Interviewer: A phenylalanine amid a run of arginines marks this site on a DUF4148 domain-containing protein from Paraburkholderia. The binder is a nanobody, and both chains are numbered sequentially.

The target reads: MMHPQRVTAAMLLAAAGWSAGAWGQLHSADEAIQSAGRAAHFGSAVCGFTADQVAHYKAKLRASTPEANDFDYQWNYGWTQQERSLLQYQTLRTTNPQAYAERAKGDCNRLRFRIKNTRAAASGGGPETTKP

The starting nanobody reads: EVQLVESGGGVVQPGGSLRLSCAASGFPFSFYPMYWYRQAAGIERELIASIWNEGFTNFADSVKGRFTISRDNSENTMYLQMNSLRAEDTGLYYCVKSRSPDGLGLHDGYVWGQGTLVTVSS

Predicted complex (target, then binder):
């Protein structure tokens, strides 16, 4: 009998969806930028983040990902991806306002923690509070 | 199954240092932001540090400048270096995984470690 394993092995690897190379690509700067775009959109839509707070966070991320091929494309892709989750939050707000408030409070506290030093000139012992 | 195991806690004098470790397994560690929380007796758990896969770090004001956070994605391990320790730093320190790679979402599902005790006493 012929060895069908060549085709089966290749399809199993593809069906499993992960190899060392594919795994490394999912951890590229592109994924980090997309994640930040999703977070920034959530912060703007749910948590009251200002345009200045979002712009500062975006600028800090850009500085930390110089290897990105097209930063703005990846950021905007992530920003747009978040729309589906935001629709779910809007639905929850309508159907169960108390559950929405509790969920949004937790998510927004963590998100403010994630980006707080992008605009918080005097909030804590960070370098800017100790620099001129 | 997801597991988070903290270690490195102990007793230290004020001004001393400790390094905490969090060994993670059961998920693609490098995709997820990781957090340190602490809890002193009679107080709510406090988010004190976070680290993101892009290397972005953030700290609570109470520890900023004294604590640093790092991760080794090849070892699936997160670290908290605690310097200039004070009595107010005493508590259980928890390693925490977000429920999604963004740290956002409608499904609750933070995974908490068991905690490692840090005691700062003279």

What kind of evidence do we have?

Designer: Structures and binding outcomes alike are computed, with no experiment behind them.

Interviewer: Should I expect L106F, in CDR3, to leave binding intact or change it?

Designer: Change it for the better, by prediction, so it is carried forward. Leucine rests against the target's Q88, Y89 and R103. Phenylalanine keeps those partners and the backbone hydrogen bond to R103, and also reaches S85 and L92. The broader ring probably fills this patch better, although the whole pose shifts too.

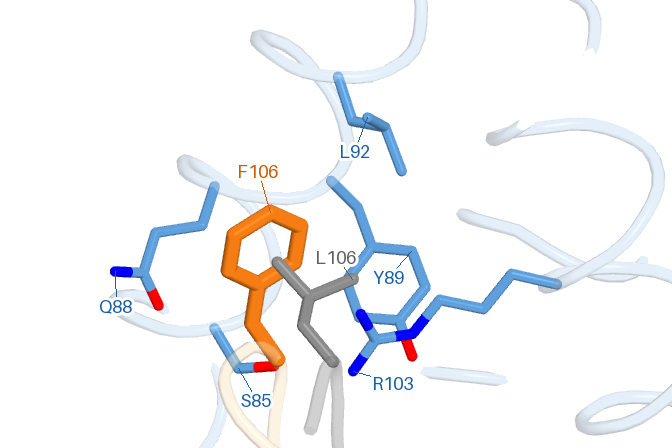
L106F beside target S85, Q88, Y89, L92 and R103, with the old side chain gray, the new one orange and target residues blue. Each close-up shows one of several predicted models, with close polar atoms joined by dashes; the text counts only contacts that most of the models share.

Interviewer: Would weaker binding be expected from N58P in CDR2 together with Y110R in CDR3?

Designer: Yes, far weaker binding is predicted, and the pair is dropped. The binder's N58 lies against target F113 and hydrogen-bonds to the backbone of R114, while its Y110 hydrogen-bonds to target D107 and R110. This candidate has no reliable pose. Arginine facing arginine could repel, but this result alone cannot assign blame.

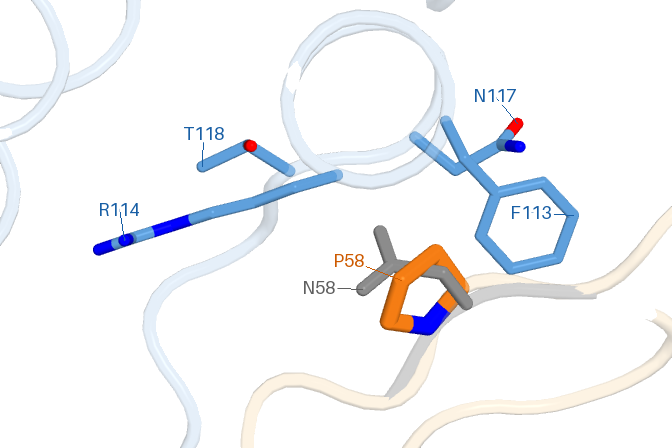
N58P laid onto the earlier design's pose, near target F113, R114, N117 and T118.

Interviewer: Characterise the effect of D102E, in CDR3.

Designer: Strongly unfavourable: predicted binding suffers. Aspartate forms a salt bridge with the target's R38, whereas the glutamate candidate cannot be placed with confidence. The charge is unchanged, so the extra carbon may spoil the fit.

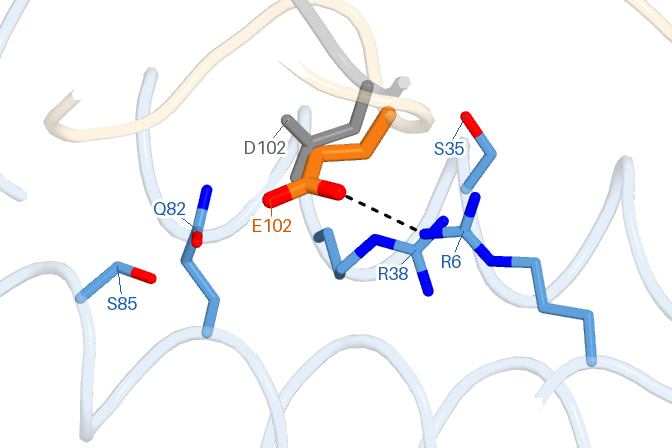
D102E with target R6, S35, R38, Q82 and S85.

Interviewer: Would G105Q, in the same loop, be worth keeping?

Designer: No, computed binding declines. Glycine just grazes the target's S85 and Y89, and with glutamine the binding arrangement becomes uncertain. The loop may lack room for a side chain, or need glycine's backbone freedom.

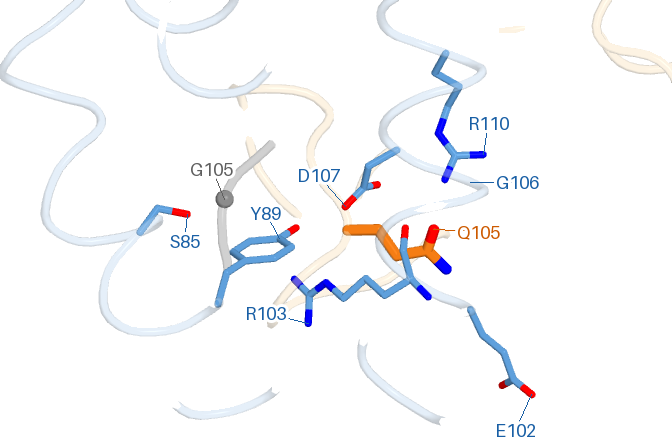
G105Q laid onto the earlier design's pose, near target S85, Y89, R103 and D107.

Interviewer: With N58P alone, would the binder be expected to hold on more firmly?

Designer: Yes, more firmly in the model, making this the best design so far. Proline gives up the hydrogen bond to the target's R114 backbone but sits against F113 and N117, and the binder's F56 also meets N117. A compact nonpolar ring seems to suit this surface. That points to Y110R as the likely problem in the earlier pair.

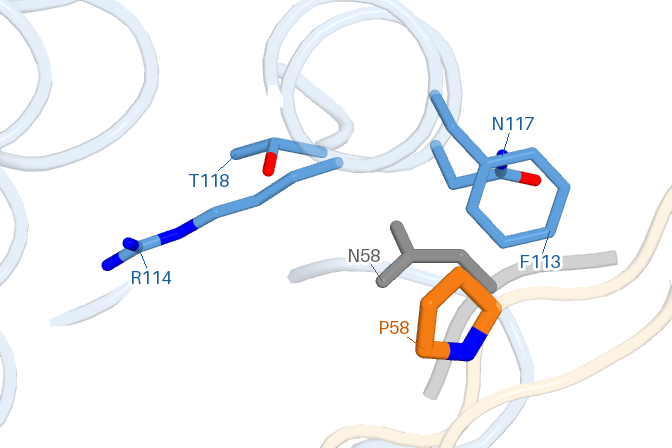
N58P with target F113, R114, N117 and T118.

Interviewer: Is the candidate with T57V, next door, predicted to be a stronger binder?

Designer: No, it is predicted to be much weaker. Threonine has no lasting contact with the target, and valine yields no dependable pose, so contacts don't explain this. Perhaps the hydroxyl helps shape CDR2.

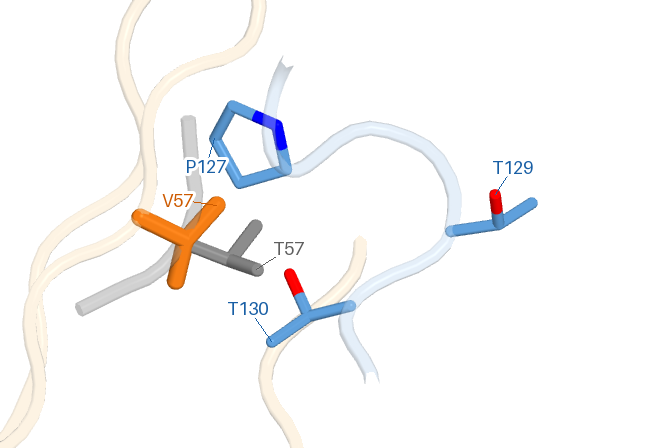
T57V with target P127, T129 and T130.

Interviewer: Should I expect P58Y to change binding?

Designer: Yes, expect a large change for the worse. Proline nestles against the target's F113 and N117, but tyrosine leaves the complex poorly defined. Since asparagine and proline are both accommodated, tyrosine may simply be too bulky.

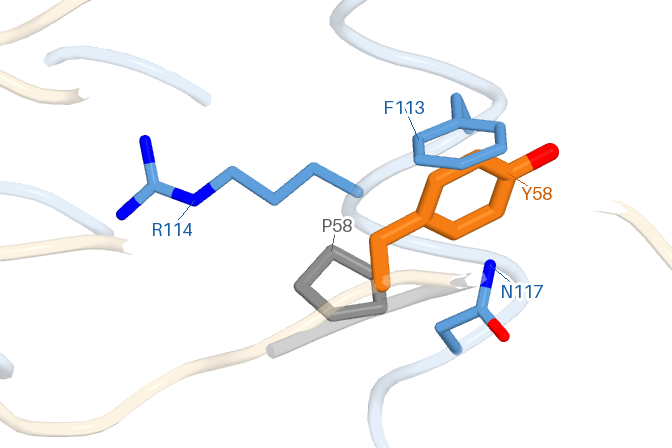
P58Y laid onto the earlier design's pose, near target F113, R114 and N117.

Interviewer: Would the candidate with S50H, in CDR2, be expected to bind less well than the best design so far?

Designer: Yes, much weaker binding is predicted. Serine only brushes the target's F113, and no trustworthy arrangement emerges with histidine. Its ring could crowd a space suited to something small.

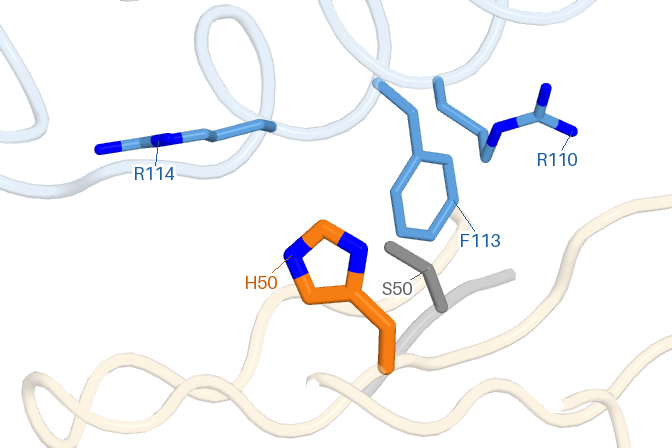
S50H with target R110, F113 and R114.

Interviewer: How would you characterise Y35Q in CDR1 combined with T57H in CDR2?

Designer: Unfavourable: modelled binding suffers badly. The binder's Y35 leans on target R110, while T57 has no regular target partner. The candidate's placement is uncertain. Losing an aromatic face against arginine could matter, as could disturbing CDR2, but the effects cannot be separated.

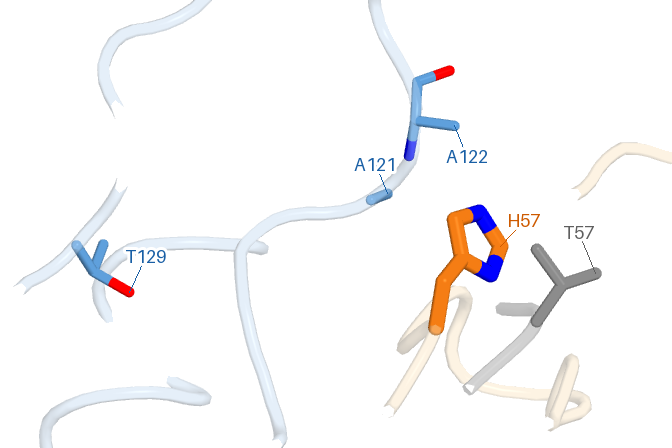
T57H with target A121, A122 and T129.

Interviewer: Back in CDR3, would F106Y be worth adopting?

Designer: Not especially; predicted binding barely changes, so phenylalanine stays. Tyrosine still covers the target's Q88, Y89 and L92 and keeps the backbone bond to R103, though it loses the packing against S85 and R103. Either aromatic ring appears to serve.

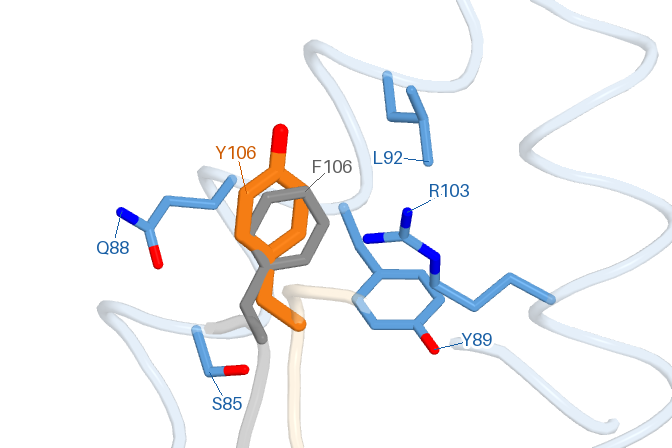
F106Y with target S85, Q88, Y89, L92 and R103.

Interviewer: Would E54N, in CDR2, be expected to give a firmer hold?

Designer: Yes, a firmer hold is predicted, and the mutation is kept. In the best design so far, glutamate only skims the target's S28, and asparagine is similarly marginal against P127. Meanwhile the binder's L104 replaces D102 in packing against target R38. These small changes don't clearly explain the gain.

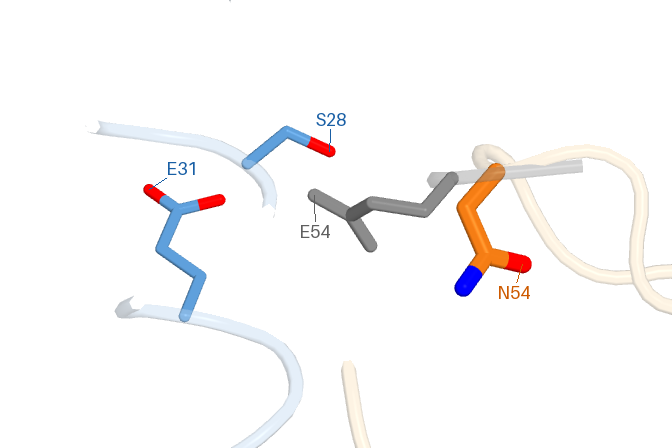
E54N with target S28 and E31.

Interviewer: Is a candidate with F31E in CDR1 and G109S in CDR3 predicted to be a stronger binder?

Designer: Yes, stronger as computed, and both mutations go forward. Neither position steadily touches the target, before or after. Backbone hydrogen bonds rearrange along CDR3: the binder's D102 and G105 gain bonds to target R114 and Y89 respectively, while its L104 loses those to Q82 and S85, and its H107 the one to R103. The benefit looks indirect, and neither mutation can take sole credit.

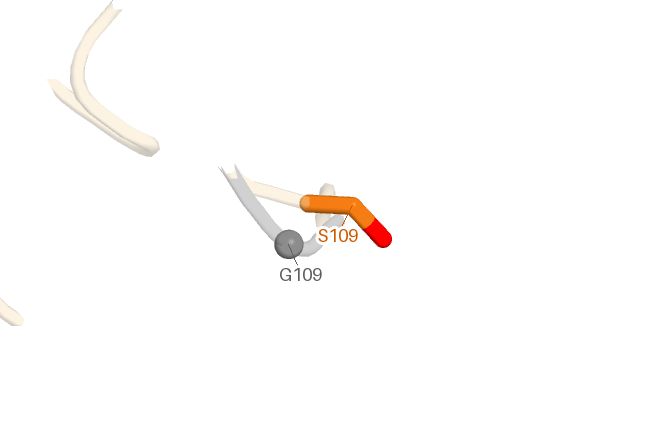
G109S, with no target residue close enough to be drawn.

Interviewer: Should I expect F56T, in CDR2, to leave binding intact?

Designer: No, the prediction changes sharply for the worse. Phenylalanine lies across the target's R114, N117 and E128. Threonine makes no persistent contact, and the pose moves. A broad ring can cover the carbon stretches of polar side chains, which threonine is probably too short to reach.

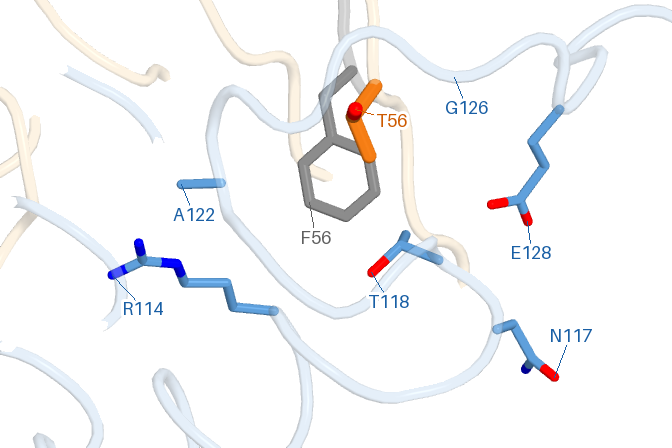
F56T with nearby target residues, including R114, N117 and E128.

Interviewer: Would weaker binding be expected with N53P, also in CDR2?

Designer: No, comparable binding is predicted, and asparagine remains. It makes only glancing contact with the target's K131, and proline has no steady partner, so there seems little to lose or gain.

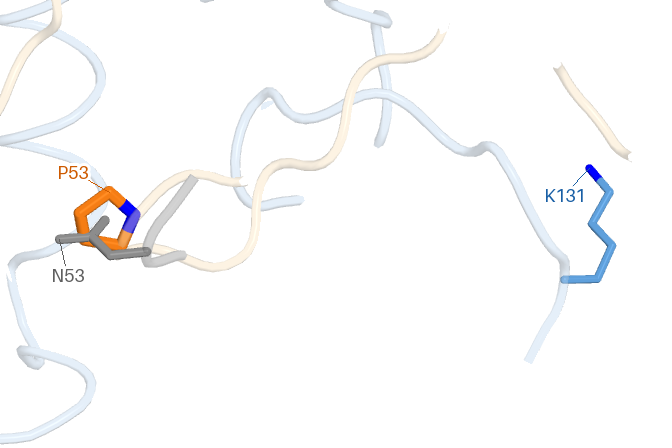
N53P with target K131.

Interviewer: Characterise the effect of Y110E, in CDR3.

Designer: Neutral: predicted binding is essentially unaltered, so tyrosine stays. Its packing and hydrogen bond with the target's R110 give way to a salt bridge, but glutamate also sits near the target's negative D107. Gains and losses may cancel. That neighbouring arginine would also explain why a positive side chain seems unwelcome here.

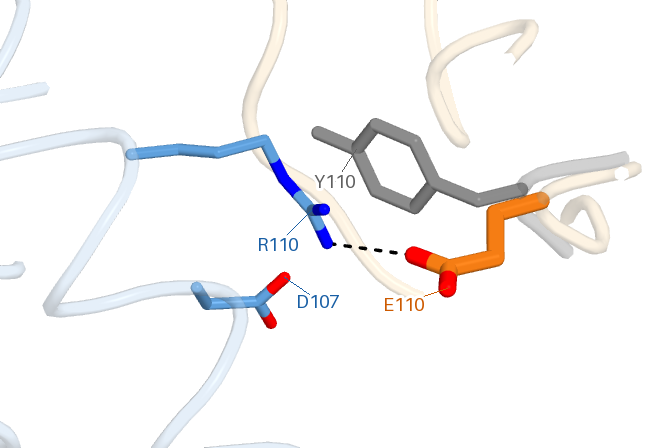
Y110E with target D107 and R110.

Interviewer: Which design comes out best overall?

Designer: The one carrying L106F, N58P, E54N, F31E and G109S. It is predicted to bind far better than the start, with a confidently modelled interface.

Its sequence is: EVQLVESGGGVVQPGGSLRLSCAASGFPFSEYPMYWYRQAAGIERELIASIWNNGFTPFADSVKGRFTISRDNSENTMYLQMNSLRAEDTGLYYCVKSRSPDGLGFHDSYVWGQGTLVTVSS

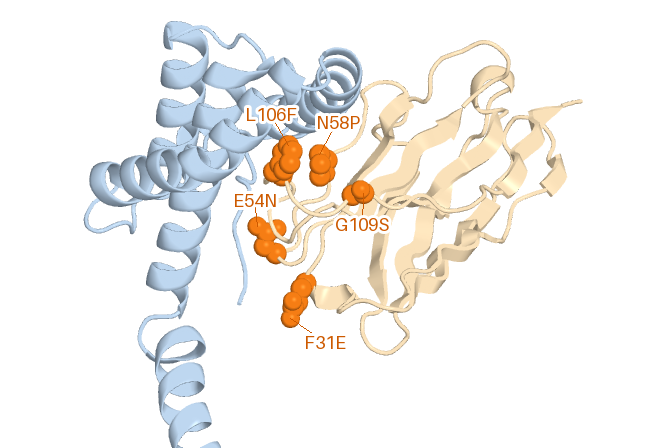
The whole final complex, with the target pale blue, the binder pale orange and side chains that differ from the start as orange spheres.

Interviewer: What does this target want from a binder?

Designer: The predictions favour rings laid against its helices. On the binder, that means phenylalanine or tyrosine at 106 for the patch around target Y89, phenylalanine at 56 for target R114 and N117, and a compact proline at 58 for target F113. Tyrosines at binder positions 35 and 110 meet target R110, with glutamate an acceptable alternative at 110.

They also favour aspartate at binder position 102, paired with target R38, and asparagine over glutamate at 54, where it hydrogen-bonds to target T129 in the final model. The binder's E31 and S109 are supported only as a pair.

Within the nanobody, the predictions argue against added bulk at S50, P58 or G105, a longer acid at 102, a small replacement for F56 and, probably, a positive charge at 110. They also favour leaving T57 alone, even though it makes no steady contact with the target.